A methionine on one of the target's helices lay amid the binding site, in a hydrophobic patch bordered by charged and polar side chains. The target was a DUF2249 domain-containing protein from Campylobacterales, possibly a single domain of it, and the binder was a 118-residue nanobody. All structures and changes in binding described here were computed from modelled interfaces, not measured.

Target sequence: MGATSPSTCRKDENTLKDIEILKLDVRGLNHPEPLERSVQLMKQLHDTNCMHLHIHRYPQPLLMIAKRHGFRFEALENSKGEWHILFTKNQNLDLKAILQELGDV

Starting nanobody: QVQLVESGGGLVQPGGSLRLSCAASGFTDDDDLSIWVRQAPGKGPEWIAYIYGDVSGYRDDSTKGRFTISRDNAKNTLYLQMTSLKPEDTALYYCARYEFSGFFRFYRGPGTQVTVSS

Structure prediction before any mutation:
């Protein structure tokens, strides 16, 4: 009945699923390519991956689509005025934390 | 069977106004994003304004101050009212439609030319 590790310190580390980040950089592309590429990649999203979008302008039409179709997202503007946005269907991801970590690299 | 057809373009003097129309036919998907896009000679295409459901938006504050997007659902027609037109607004204007009830689908019309010139 005894645990072989500290009883409460690391309860889910060995069961944490790896999350694949699908990167999409659409800076410099003209409409409709940023929207089309983003929507096509969003079709591939499920509970074990997410999409990291890098884009030069806040993509309001895309975010409205994402919201209406049940995607979660978080956005972060960098010091150059560019946007990094993380999209997922996973209800348990800490998107802000992942996005801040991506912005450090 | 689906079709988007723009009209209302033409030659107009600086400071003038035009109303563009985009008639949609044959579409059955009610979950759609409608966008006005323009493409000037030698430049890439540029979205201007969109409607998705009862929400609309504009590329920037300059566009919002001069252009108004609207839709008449009874006529299946999307509109772009343009005012205070400038030579740099000269472009081919077309509507585009994205549909989302099943798979994402994309359509665009052939466009209507707007020329702003003295």
């Amino acid at each position: 009945m005894g645990a072989t590790s500290p009883s409460t310190c690391r309860k889910d580390e060995n069961t944490l699923k790896d999350i694949e980040i699908l990167k999409l950089d659409v800076r410099g592309l003209n409409h409709p390519e940023p929207l089309e590429r983003s929507v096509q990649l969003m079709k591939q999203l499920h509970d074990t991956n997410c999409m990291h979008l890098h884009i030069h302008r806040y993509p309001q039409p895309l975010l409205m689509i994402a919201k209406r179709h049940g995607f979660r997202f978080e956005a972060l503007e960098n010091s150059k005025g560019e946007w990094h946005i993380l999209f997922t269907k996973n209800q348990n991801l800490d998107l802000k934390a992942i996005l801040q970590e991506l912005g450090d690299v | 069977q689906v079709q988007l057809v723009e009209s209302g373009g033409g030659l107009v003097q600086p400071g003038g106004s035009l109303r563009l129309s985009c008639a949609a036919s044959g579409f059955t998907d009610d979950d759609d994003l409608s966008i006005w896009v323009r493409q000037a000679p030698g430049k890439g295409p540029e979205w201007i304004a969109y409607i998705y459901g009862d929400v609309s938006g504009y590329r920037d504050d300059s566009t919002k101050g001069r252009f108004t997007i609207s839709r008449d659902n009874a006529k299946n027609t999307l509109y772009l009212q343009m005012t205070s037109l400038k030579p740099e607004d000269t472009a081919l204007y077309y509507c585009a439609r994205y549909e989302f009830s099943g798979f994402f689908r994309f359509y665009r019309g052939p466009g209507t030319q707007v020329t702003v010139s003295s």

In the starting model, Y50, Y52 and V55 of the nanobody's CDR2 gathered around that methionine, M64. CDR1 reached target I65, R68 and H69, the aromatic residues of CDR3 met a surface that included target L35 and V39, and framework W47 lay against target H31 and P61. Each round mutated the best design so far, called the reference, and was judged against it.

Round 1 introduced V55E+F100V, which came out ahead in the prediction. In CDR2, E55 kept the contact with target M64 and added a salt bridge to K67, while the smaller V100 in CDR3 still met target I65 and H69. Among other shifts, the backbone of binder G102 gained a hydrogen bond to target K43. Charge pairing may have helped, but neither mutation was tested alone. Both were carried forward.

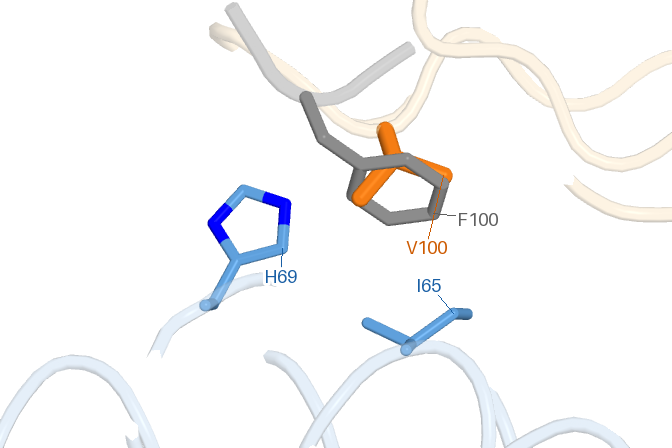
F100V beside target I65 and H69, with the old side chain in gray, the new one in orange and target residues in blue. Each close-up shows one of several predicted models, with close polar atoms joined by dashes; some don't hold up in repeat predictions, and the text doesn't count them.

In round 2, G102R in CDR3 ranked worse and was dropped. The backbone hydrogen bond to target K43 disappeared, and the arginine found no lasting partner. A positive charge near that lysine, or the loss of glycine's flexibility, could account for this.

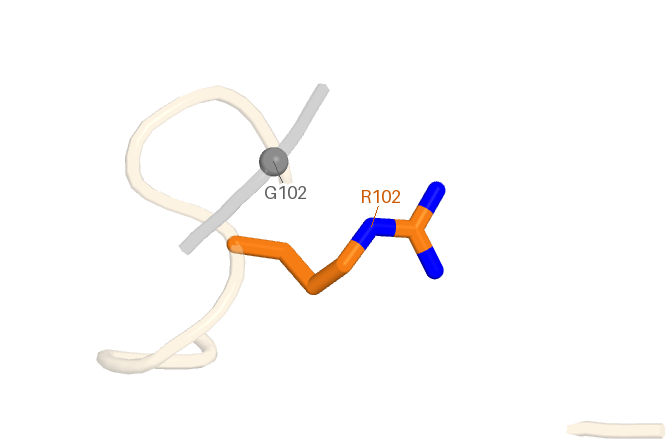
G102R, with no target residue near enough to be drawn.

The CDR1 mutation L33I, in round 3, underperformed badly in silico. Isoleucine kept leucine's contact with target P61 and added I65, but binder E55 lost its salt bridge and W47 lost target P32 and L35. Branching closer to the backbone may have shifted how the nanobody sat.

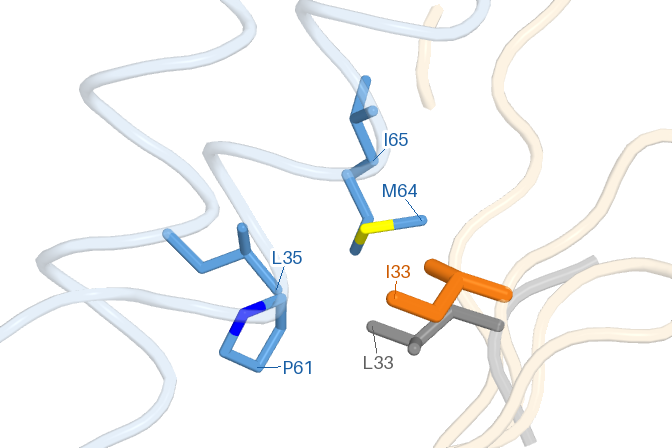
L33I with target L35, P61, M64 and I65.

Round 4 tested G53W in CDR2, which was predicted to diminish binding sharply. The glycine had only grazed target R68, and with tryptophan the complex could not be modelled reliably. There was plausibly too little room for a large ring.

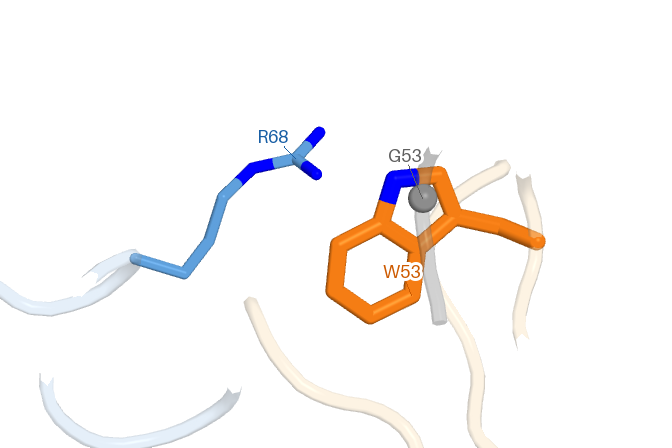
G53W next to target R68.

Y98F, made in CDR3 in round 5, outperformed the reference in silico and was kept. The ring stayed against target L35 and E36 and exchanged P32 for V39, although binder G102 lost its hydrogen bond. Tyrosine's hydroxyl had no evident hydrogen-bonding partner on the target, so removing it probably suited this largely nonpolar spot.

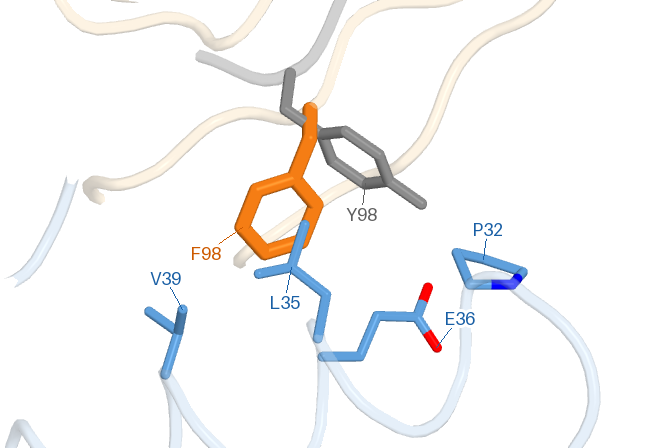
Y98F among target P32, L35, E36 and V39.

Round 6 combined E55G+V100F and came out far behind in the prediction. In the reference, E55 engaged target M64 and K67, while V100 met I65 and H69 and bonded to K43 through its backbone. The mutant gave no dependable docking. Since the starting design had accommodated F100, suspicion fell on the glycine, although its effect was not isolated.

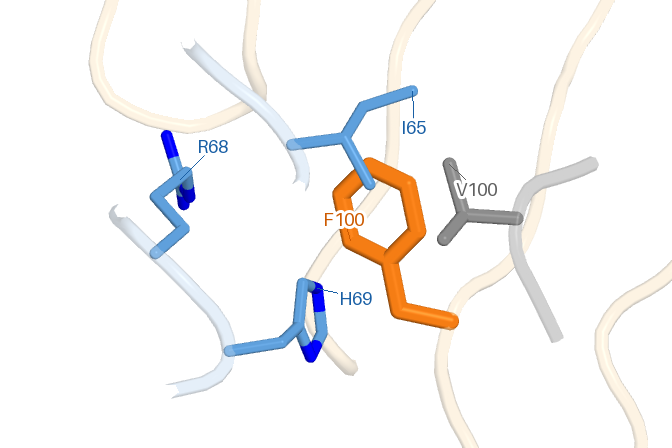
V100F with target I65, R68 and H69.

In round 7, the CDR2 pair I51W+S56P ranked better and became part of the reference. Both original residues had only skimmed target M64; P56 did likewise, and W51 made no persistent contact. Binder Y50 lost its hold on target Q60, and E55 drew away from M64. The contacts did not explain the gain, though proline can stiffen a loop in a useful shape.

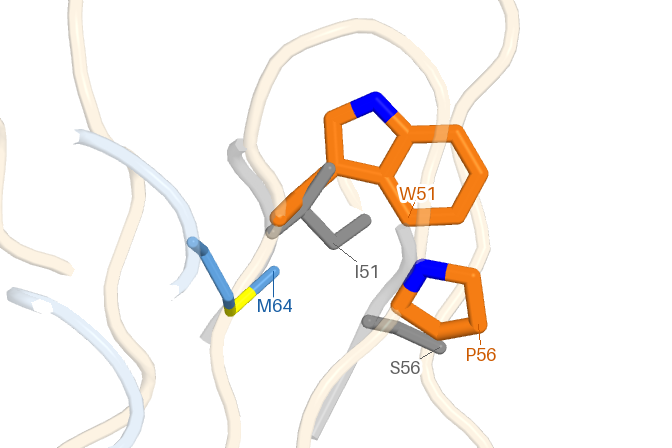
I51W+S56P near target M64.

Y50V+Y52F, also in CDR2, ranked far worse in round 8. V50 still touched target P61 and M64, and F52 still lay against M64, I65 and R68, but the hydrogen bond to H69 went with the hydroxyl. A regained salt bridge from binder D31 to target R68 did not compensate. The missing bond, the reduced bulk at position 50, or both may have been responsible.

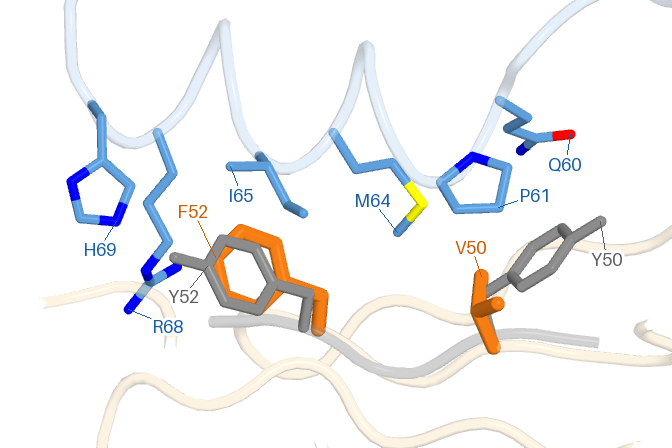
Y50V+Y52F with target Q60, P61, M64, I65, R68 and H69.

Round 9 brought Y52D+F104T, predicted to diminish binding greatly. D52 kept target M64 and made a backbone hydrogen bond with R68, but gave up I65 and H69; binder D31 also lost H69. In CDR3, T104 replaced the ring's packing against target V39, Q40 and K43 with a hydrogen bond to K43. The new polar contacts apparently could not repay these losses.

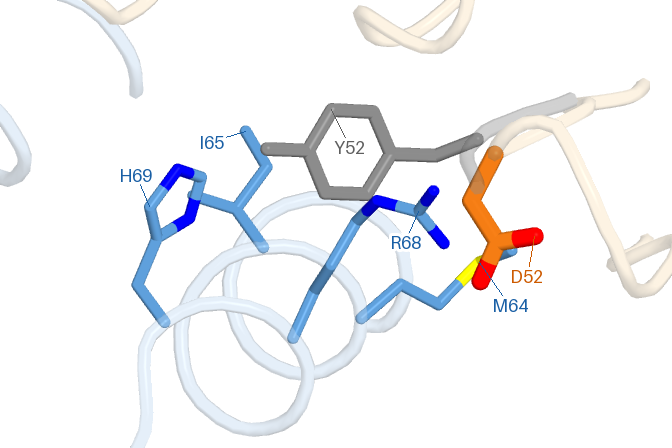
Y52D facing target M64, I65, R68 and H69.

With D31H+F106W, round 10 fell far behind in the prediction. D31 in CDR1 had been hydrogen-bonded to target H69, and F106 in CDR3 had rested on target P32. No trustworthy arrangement emerged for the mutant, leaving the cause unresolved.

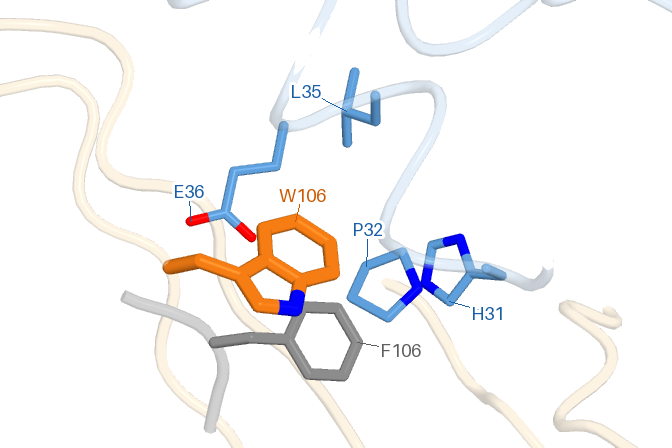
F106W with target H31, P32, L35 and E36.

Round 11 changed the same positions to give D31L+F106M, which underperformed by a wide margin in silico. L31 lay against target R68 but could not form the side-chain bond to H69, while M106 touched target P32 and E36. An acid may suit this basic edge better than leucine, and a flat ring may suit the proline better than a flexible chain.

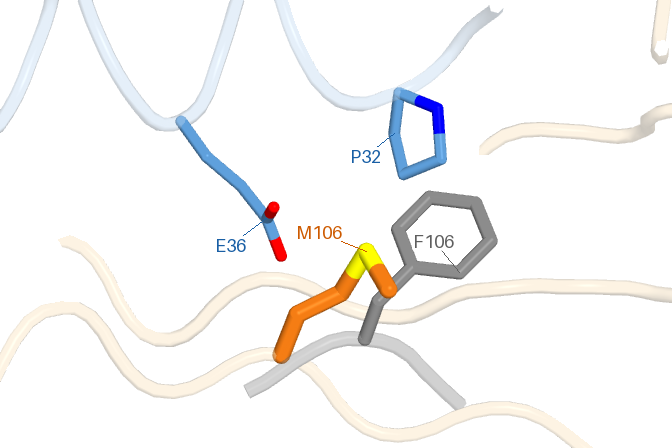
F106M beside target P32 and E36.

In round 12, Y52Q+E55D ranked far worse. The nanobody could not be placed with confidence. By then E55 only brushed target M64 and K67, whereas Y52 engaged M64, I65, R68 and H69, so losing the tyrosine seemed the likelier cause.

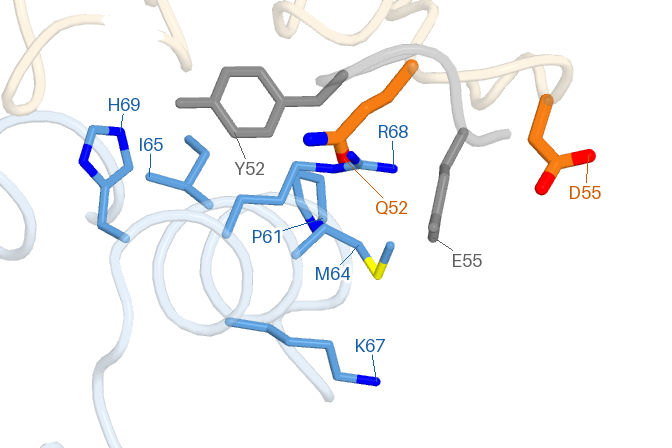
Y52Q+E55D with target P61, M64, I65, K67, R68 and H69.

Round 13 made the reversion F98Y, and it came out far behind in the prediction. Tyrosine retained target L35 and E36 but lost V39. This agreed with round 5 and again suggested that the hydroxyl kept the ring from settling against the valine.

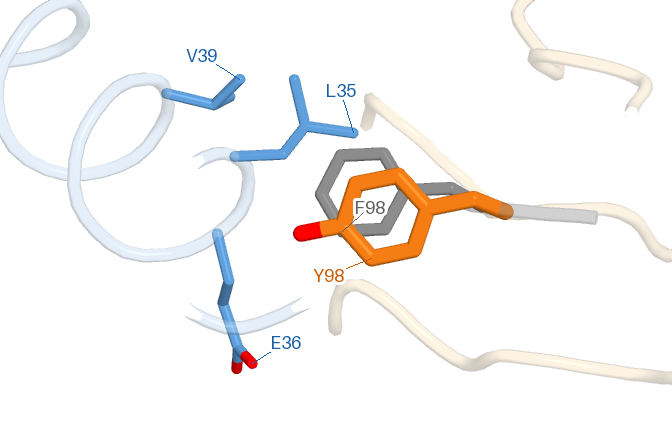
F98Y against target L35, E36 and V39.

L33D+F98G, in round 14, was predicted to diminish binding severely. Binder L33 had covered target P61, and F98 had covered L35, E36 and V39; without them, no reliable complex was obtained. Placing a charge on a nonpolar surface and deleting a well-packed ring could each have been costly.

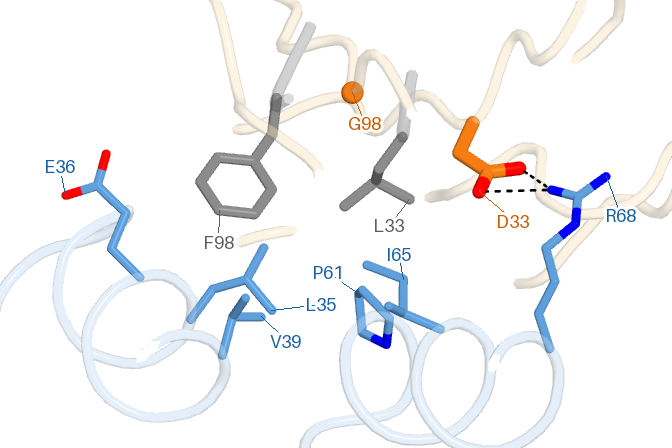
L33D+F98G with target L35, E36, V39, P61, I65 and R68.

Round 15 paired D31H+F104Y and underperformed in silico. The binder's new histidine lost the bond to target H69 and found no stable substitute. Y104 kept target V39, Q40 and K43 and added E36, but binder F98 lost V39 and V100 lost H69. Every replacement of D31 had thus ranked worse, though always alongside another mutation.

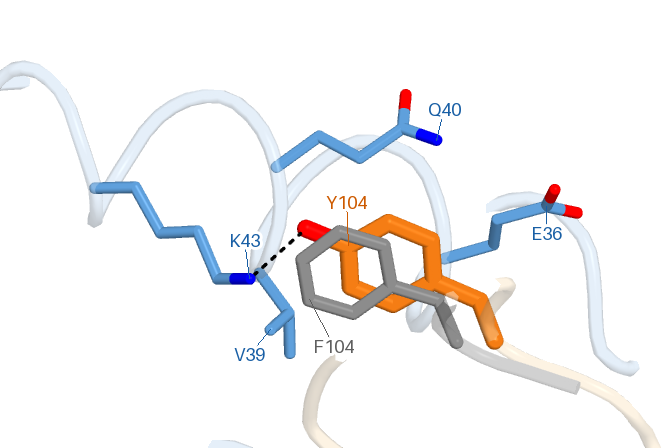
F104Y beside target E36, V39, Q40 and K43.

In round 16, F104T+F106Y ranked about level with the reference, which was retained. T104 touched target V39 and hydrogen-bonded to Q40, Y106 stayed on P32, and the backbones of binder V100 and G102 bonded to target K43. These bonds may have offset the lost ring. The tolerance of T104 here also pointed to Y52D as the more probable liability in round 9.

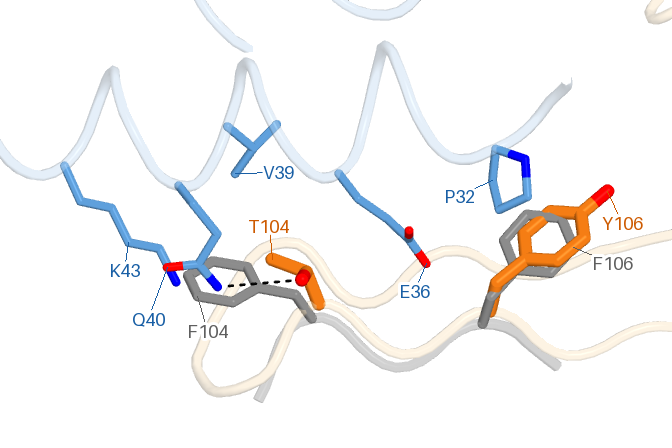
F104T+F106Y with target P32, E36, V39, Q40 and K43.

The best design overall was the reference set in round 7, carrying I51W+V55E+S56P+Y98F+F100V. It ranked far better than the starting nanobody, and its interface was predicted with moderate confidence.

Final nanobody: QVQLVESGGGLVQPGGSLRLSCAASGFTDDDDLSIWVRQAPGKGPEWIAYWYGDEPGYRDDSTKGRFTISRDNAKNTLYLQMTSLKPEDTALYYCARFEVSGFFRFYRGPGTQVTVSS

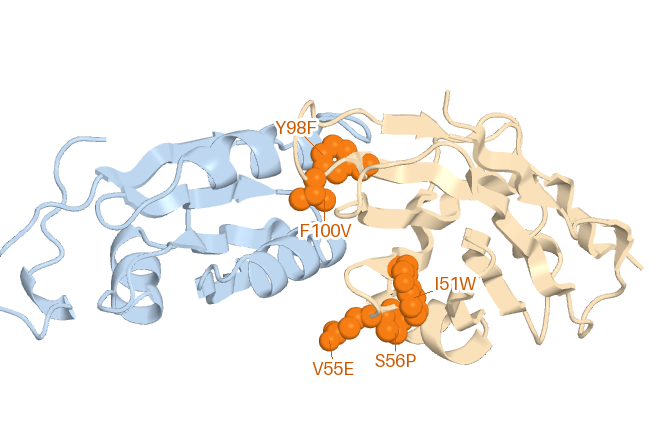
The whole final complex, with the target in pale blue, the binder in pale orange and side chains that differ from the start as orange spheres.

The predictions favored a binder that covered the target's hydrophobic patch and placed polar groups at its rim. The clearest preference was for phenylalanine over tyrosine at binder position 98, against target L35, E36 and V39. Tyrosine appeared important at position 52, where it lay on target M64, I65 and R68 and bonded to H69, although it was only replaced in paired mutations. Leucine was preferred at position 33, on target P61. Binder W47, Y50 and V100 supplied further packing, while D31 and the backbone of G53 bonded to target H69 and R68, respectively. E55 with V100, and W51 with P56, were supported only as pairs. Positions 104 and 106 allowed some latitude, accepting either two phenylalanines or threonine with tyrosine.

The predictions disfavored tryptophan in place of binder G53, arginine in place of G102, isoleucine at position 33 and a hydroxyl on the ring at position 98. They also went against every combination that removed D31 or Y52.